The target was 23S rRNA methyltransferase J from Piscirickettsiaceae, or possibly one domain of it.

Target sequence: MALSNQQKKKLKAHAHSLKPVVRLGQSGLTSNVLDEIESAITHHELIKVKVSADDRDDKKAIIQEIADKTASELIQSIGFMAVFYRENQDKKAYS

The site included a lysine-rich helical stretch from Asn5 to His16, a strand from Ile75 to Ile78, and the adjoining loop residues Gly79 and Phe80. Another target helix supplied Arg56 and Lys59. The binder, a 64-residue minibinder, met this surface with two helices.

Starting binder: SREERLAIYILLYNIYAGQFIENAKLFGDALRRGASQKEVDEIQETLDDLQGQMDEVAKDIAAN

Backbone model:
């Protein structure tokens, strides 16, 4: 289900207090890192990931790949931090 | 309701403004230390992103 603008605003407010649960290292978005992200978003629905990259285009590409492969929505991208949301029907903490 | 939307928009604006102020301090501190161009550019990117978020929230406030 697509998020309303109001739901997105609420998620952005909650994102303020999040600490990154996954940090991408020099190897980037490996299968192991992707598995970590998948586990984290399943448990928490709303997660923050630190995405370090050499330039903005590389950062954007990595962020898009995370969203695509986890079927999540990018809620916020500020500096090196990106916040992703995916509803878990068993939890529905933010819906 | 319109009141609930405006309350959340104002909250977000204040959150982003606080983050902007904190990063502006980091930027000034980095310049005083003679920090690397990479560190300065990274803080600048954060400031630019925060300004963009504040601009979007300001549009939402004005539209309500």
């Amino acid at each position: 289900m697509a998020l309303s603008n109001q739901q997105k605003k609420k998620l952005k407010a909650h994102a303020h207090s999040l600490k990154p649960v996954v940090r991408l290292g020099q190897s980037g978005l490996t299968s192991n890192v992707l598995d970590e992200i998948e586990s984290a978003i399943t448990h928490h629905e709303l997660i923050k990931v630190k995405v370090s990259a050499d330039d903005r285009d590389d950062k954007k590409a990595i962020i898009q790949e995370i969203a695509d492969k986890t079927a999540s929505e990018l809620i916020q991208s500020i500096g090196f931090m990106a916040v992703f949301y995916r509803e878990n029907q068993d939890k529905k903490a933010y819906s | 309701s319109r009141e609930e939307r405006l309350a959340i928009y104002i909250l977000l604006y204040n959150i982003y403004a606080g983050q902007f102020i904190e990063n502006a301090k980091l930027f000034g501190d980095a310049l005083r230390r003679g920090a690397s161009q990479k560190e300065v550019d990274e803080i600048q990117e954060t400031l630019d992103d925060l300004q963009g978020q504040m601009d979007e929230v300001a549009k939402d406030i004005a539209a309500n």

All structures and binding effects described here were inferred by computation, and none was observed experimentally. Each candidate carried substitutions in the reference, the best binder so far, and was compared with it.

## Candidate 1: E45K

Glu45, on binder helix 2, formed salt bridges with target Arg56 and Lys59. Predicted affinity after E45K was greatly reduced. No reliable pose emerged, probably because a positive charge now faced two others.

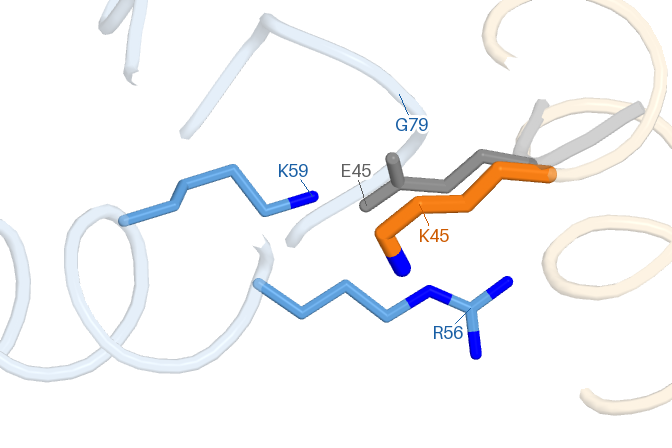
E45K overlaid on the reference pose near target Arg56, Lys59 and Gly79, with the old side chain gray, the new one orange and target residues blue. Here and below, any dashes link polar atoms that lie close in one sampled model; the description keeps to bonds found in a majority of the models.

## Candidate 2: L50I

Leu50, on binder helix 2, rested against target Ile78. With L50I, the complex was expected to form far less readily. The binder could not be placed with confidence. Isoleucine is equally hydrophobic but branches nearer the backbone, which may have spoiled the fit.

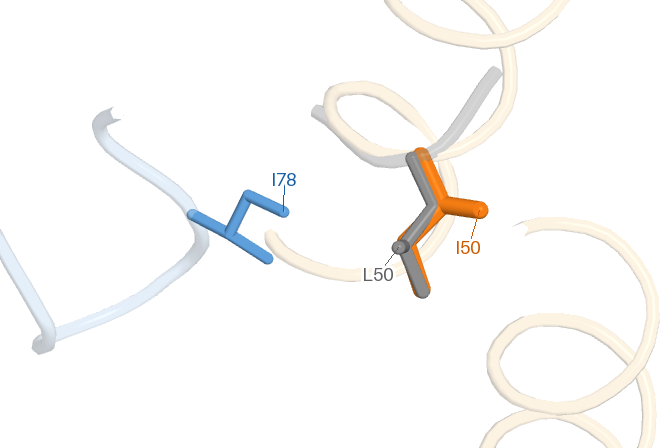
L50I overlaid on the reference pose beside target Ile78.

## Candidate 3: E45Q

E45Q removed the binder charge paired with target Arg56 and Lys59. As a binder, this candidate likely ranked far below the reference. Its placement was uncertain. Glutamine nearly matches glutamate in shape, so the charge itself seemed to matter.

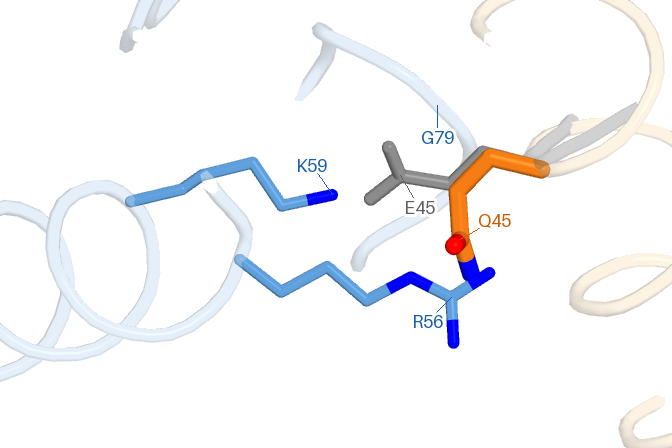
E45Q overlaid on the reference pose near target Arg56 and Lys59.

## Candidate 4: L12E

Leu12, on binder helix 1, lay against target Lys9, Lys12 and Ala13. When L12E was applied, modelled binding went down. Glutamate formed a salt bridge with target Lys9, apparently too little to repay the lost packing. Lysines offer a hydrocarbon stem as well as a charged tip.

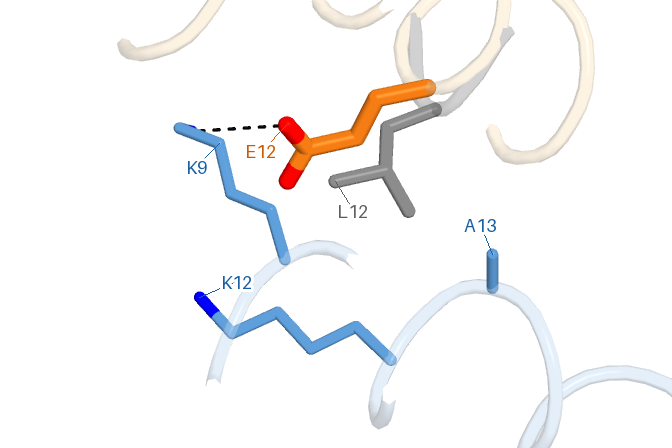
L12E with target Lys9, Lys12 and Ala13.

## Candidate 5: I8L

Ile8, on binder helix 1, contacted target Gln6, Lys9 and Lys10. For I8L, computed binding fell steeply. There was no dependable pose to explain why so modest a change cost so much in this sequence.

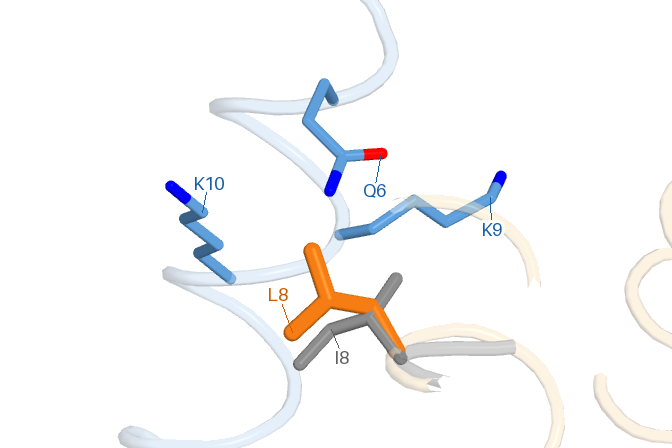
I8L overlaid on the reference pose near target Gln6, Lys9 and Lys10.

## Candidate 6: E4S and Y16T

On binder helix 1, Glu4 grazed target Gln6, while Tyr16 hydrogen-bonded to target Gln76 and leaned on Ile78. Predicted affinity after E4S and Y16T was much reduced, and the arrangement was unresolved. Threonine probably lacked the reach of tyrosine, although neither substitution was tested alone.

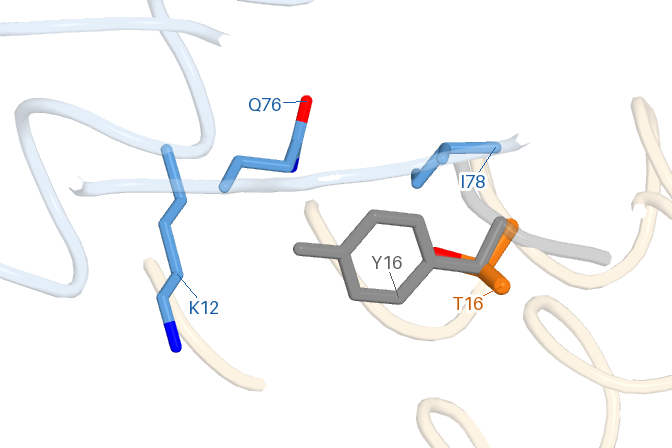
Y16T overlaid on the reference pose near target Lys12, Gln76 and Ile78.

## Candidate 7: I8Y and E42D

Binder Ile8 touched target Gln6, Lys9 and Lys10, and Glu42 on binder helix 2 lay against target Phe80. With I8Y and E42D, the complex was expected to form more readily, and this became the reference.

Tyr8 packed against target Lys10, and Asp42 kept the contact with target Phe80. New hydrogen bonds joined binder Gln53 to target Lys12 and binder Asp60 to target Asn5. The benefit may have been spread across the interface and could not be assigned to either substitution.

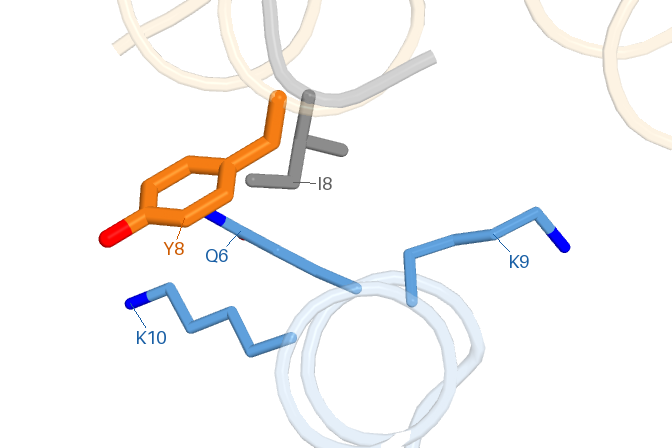
I8Y with target Gln6, Lys9 and Lys10.

## Candidate 8: L50P

L50P replaced the binder leucine resting on target Ile78. The candidate was predicted to rank far below the reference, and no trustworthy pose was found. Proline cannot donate a backbone hydrogen bond and probably distorted helix 2.

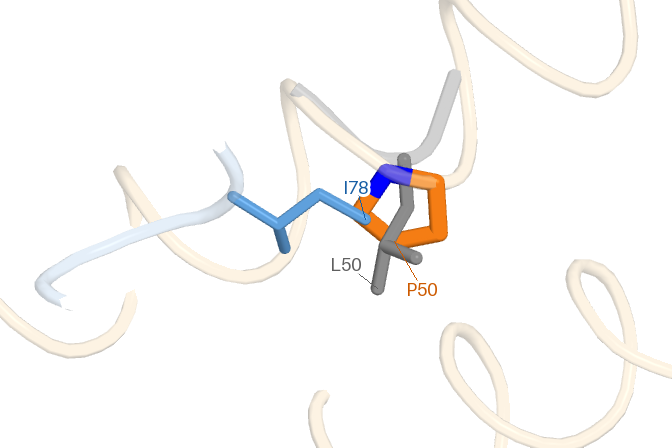
L50P overlaid on the reference pose beside target Ile78.

## Candidate 9: L12V and E56D

Binder Leu12 covered target Lys9, Lys12 and Ala13, while Glu56 on binder helix 2 paired with target Lys12. When L12V and E56D were applied, modelled binding dropped sharply. Valine reached only target Ala13, and aspartate held no lasting contact. Both side chains seemed too short, though their separate costs were unknown.

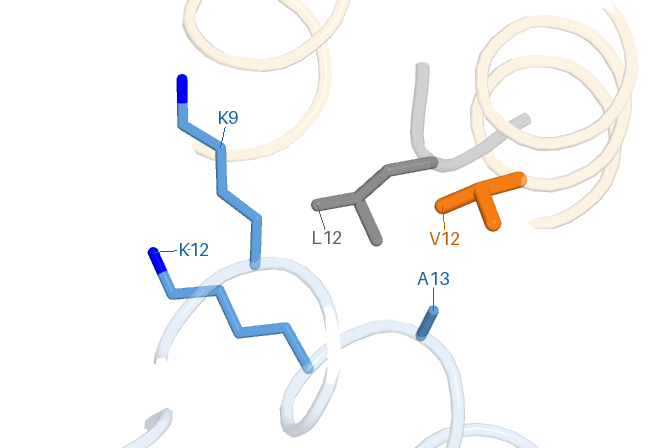
L12V with target Lys9, Lys12 and Ala13.

## Candidate 10: Q53Y and V57E

On helix 2, binder Gln53 hydrogen-bonded to target Lys12 and touched Ile78, while binder Val57 touched target Lys9. For Q53Y with V57E, computed binding rose greatly, and both were carried forward.

Tyr53 lay across target Gln76 and Ile78 and hydrogen-bonded to the backbone of Ser77. Glu57 kept the packing against target Lys9 and added a salt bridge, although binder Asp60 lost its bond to target Asn5. A ring covering the strand and an acid meeting a lysine were both plausible contributors, but their shares could not be separated.

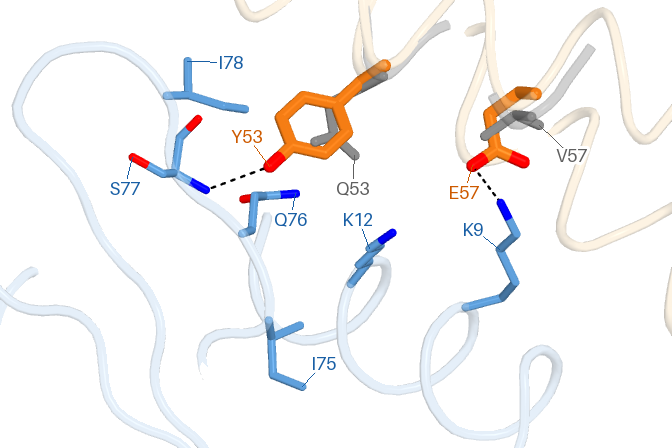
Q53Y and V57E with target Lys9, Lys12 and Ile75 through Ile78.

## Candidate 11: Y8L

Binder Tyr8 now contacted target Lys9, Lys10 and Ala13. Predicted affinity after Y8L improved, making this the reference. Leucine packed against target Lys9 and Lys10, which did not itself explain the gain. The same residue had fared badly in candidate 5, so its value apparently depended on the substitutions adopted elsewhere.

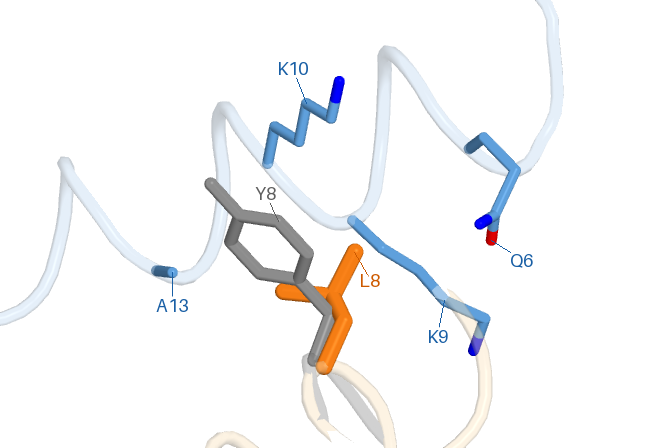
Y8L with target Gln6, Lys9, Lys10 and Ala13.

## Candidate 12: L11E

Leu11, on binder helix 1, only brushed target Ala13. With L11E, the complex was expected to form about as readily, and the reference was kept. Glutamate was equally peripheral, which may explain the tolerance, although binder Gln19 lost a hydrogen bond to target His16.

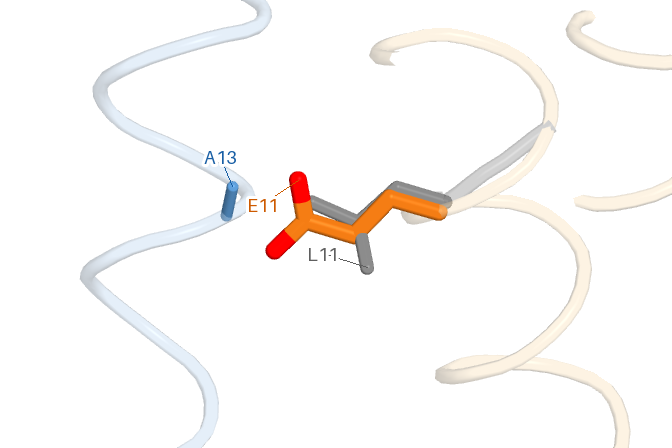
L11E beside target Ala13.

## Candidate 13: L8Q and D41W

Binder Leu8 lay against target Lys9 and Lys10, while Asp41 on binder helix 2 scarcely reached target Arg56. With L8Q and D41W, the binder likely ranked below the reference.

Gln8 retained only target Lys9, and Trp41 met target Asp54, Asp55 and Phe80. Binder Glu45 moved its packing from target Arg56 to Phe80, and binder Glu57 stopped packing against target Lys9. The losses may have outweighed the tryptophan's contacts, but neither substitution was isolated.

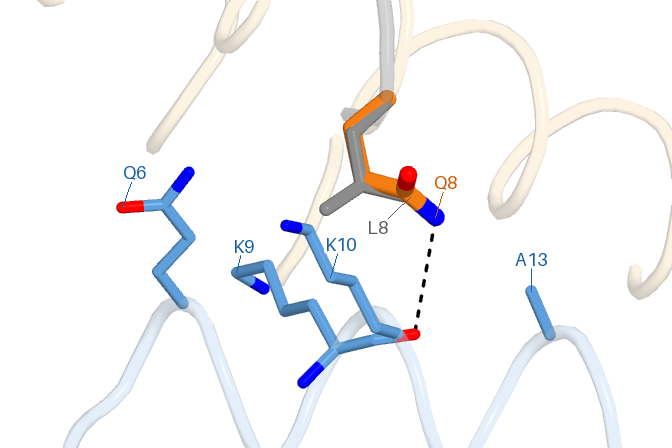
L8Q with target Gln6, Lys9, Lys10 and Ala13.

## Candidate 14: D42F and E45D

Binder Asp42 touched target Phe80, and binder Glu45 bridged target Arg56 and Lys59. When D42F and E45D were applied, modelled binding went far down.

Phe42 contacted target Gly79 and Phe80, while Asp45 held target Arg56 but lost Lys59. Binder Lys38 also gained a salt bridge to target Asp54, and binder Thr46 met target Gly79. The shorter acid was a plausible cause, consistent with the other changes at position 45, though phenylalanine could have contributed.

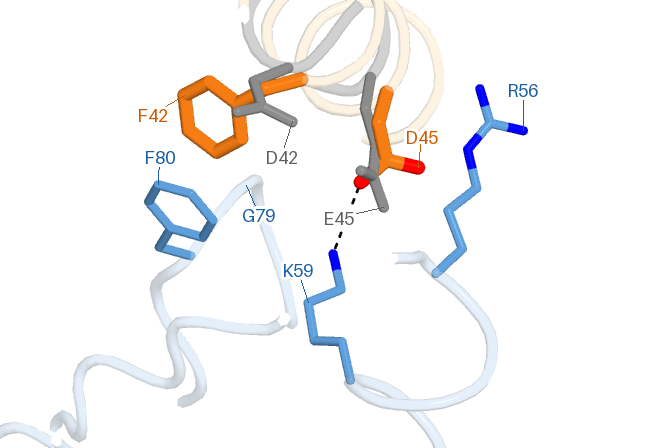
E45D and D42F with target Arg56, Lys59, Gly79 and Phe80.

## Candidate 15: Y53R

Binder Tyr53 engaged target Gln76, Ser77 and Ile78. For Y53R, computed binding fell sharply. Arginine merely skimmed the strand, binder Glu56 lost its salt bridge to target Lys12, and binder Glu57 lost its packing against target Lys9. A flexible cation probably made a poor replacement for a flat ring so near these lysines.

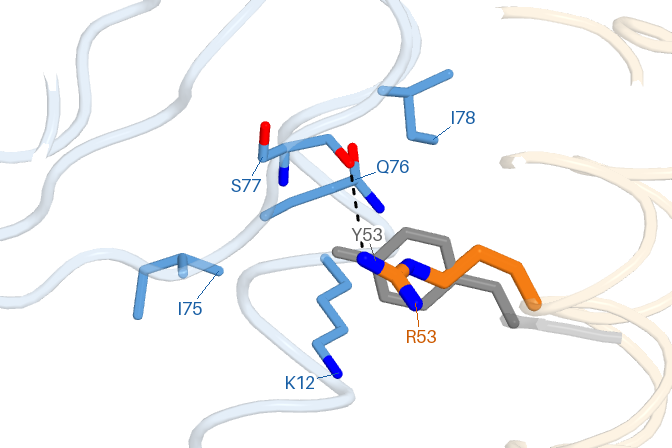
Y53R with target Lys12 and Ile75 through Ile78.

## Candidate 16: D42E and E57M

Binder Asp42 rested on target Phe80, and binder Glu57 paired with target Lys9. Predicted affinity after D42E and E57M was greatly reduced.

The pose shifted, leaving Glu42 without a steady partner and packing Met57 and binder Tyr16 against target Gln76. Binder Arg5 and Glu56 lost their respective contacts with target Gln6 and Lys12. Removing the charge at position 57 may have released an anchor, although the two effects were confounded.

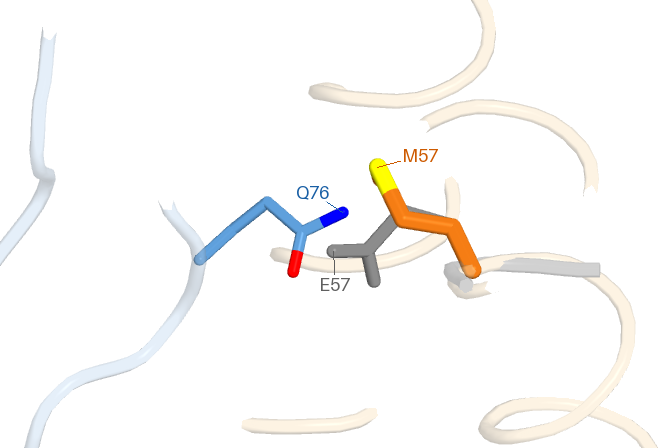
E57M near target Gln76, with the reference overlaid on the new pose.

## Candidate 17: L8H and D60Y

Binder Leu8 contacted target Lys9 and Lys10, and Asp60 on binder helix 2 formed a salt bridge with that same Lys9. With L8H and D60Y, the binder likely ranked far below the reference. His8 made no persistent contact, Tyr60 only packed against target Lys9, and binder Gln19 lost its bond to target His16. Either the lost leucine packing or the lost charge could have been responsible.

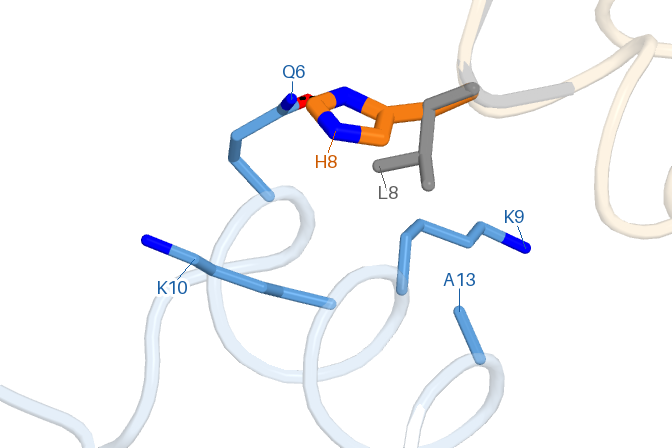
L8H with target Gln6, Lys9, Lys10 and Ala13.

## What the predictions favored

The best design was candidate 11, which carried I8L, E42D, Q53Y and V57E relative to the start and was predicted to bind far better, with a confidently modelled interface.

Final binder: SREERLALYILLYNIYAGQFIENAKLFGDALRRGASQKEVDDIQETLDDLQGYMDEEAKDIAAN

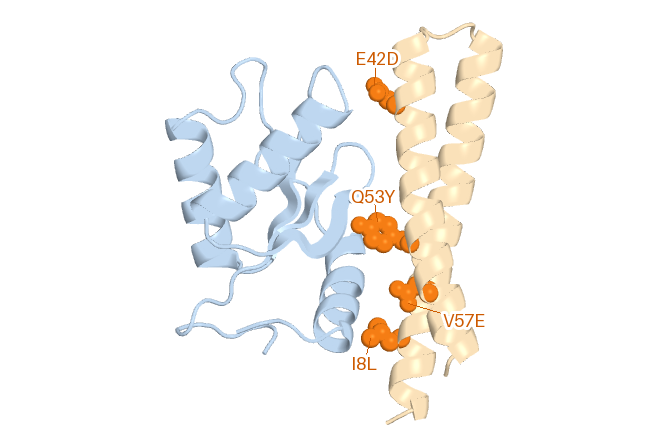
The final complex, with the target pale blue, the binder pale orange and side chains that differ from the start as orange spheres.

The predictions favored binder acids facing the target's positive charges. The clearest case was glutamate at 45, long enough to reach both target Arg56 and Lys59. Paired substitutions also supported binder Glu56 opposite target Lys12, and binder Glu57 and Asp60 opposite target Lys9.

Against the lysine stems of the target helix, the preferred binder residues were leucine at 12 and, in the final sequence context, leucine at 8. Around target Ile78, the predictions favored binder Leu50 and Tyr53, with less direct evidence for Tyr16.

They disfavored neutralizing or reversing the charge at binder position 45, trading packing for an acid at 12, placing isoleucine or proline at 50, and placing arginine at 53. Candidates with shorter side chains at 12, 16, 45 or 56 also fared poorly, though each carried two substitutions.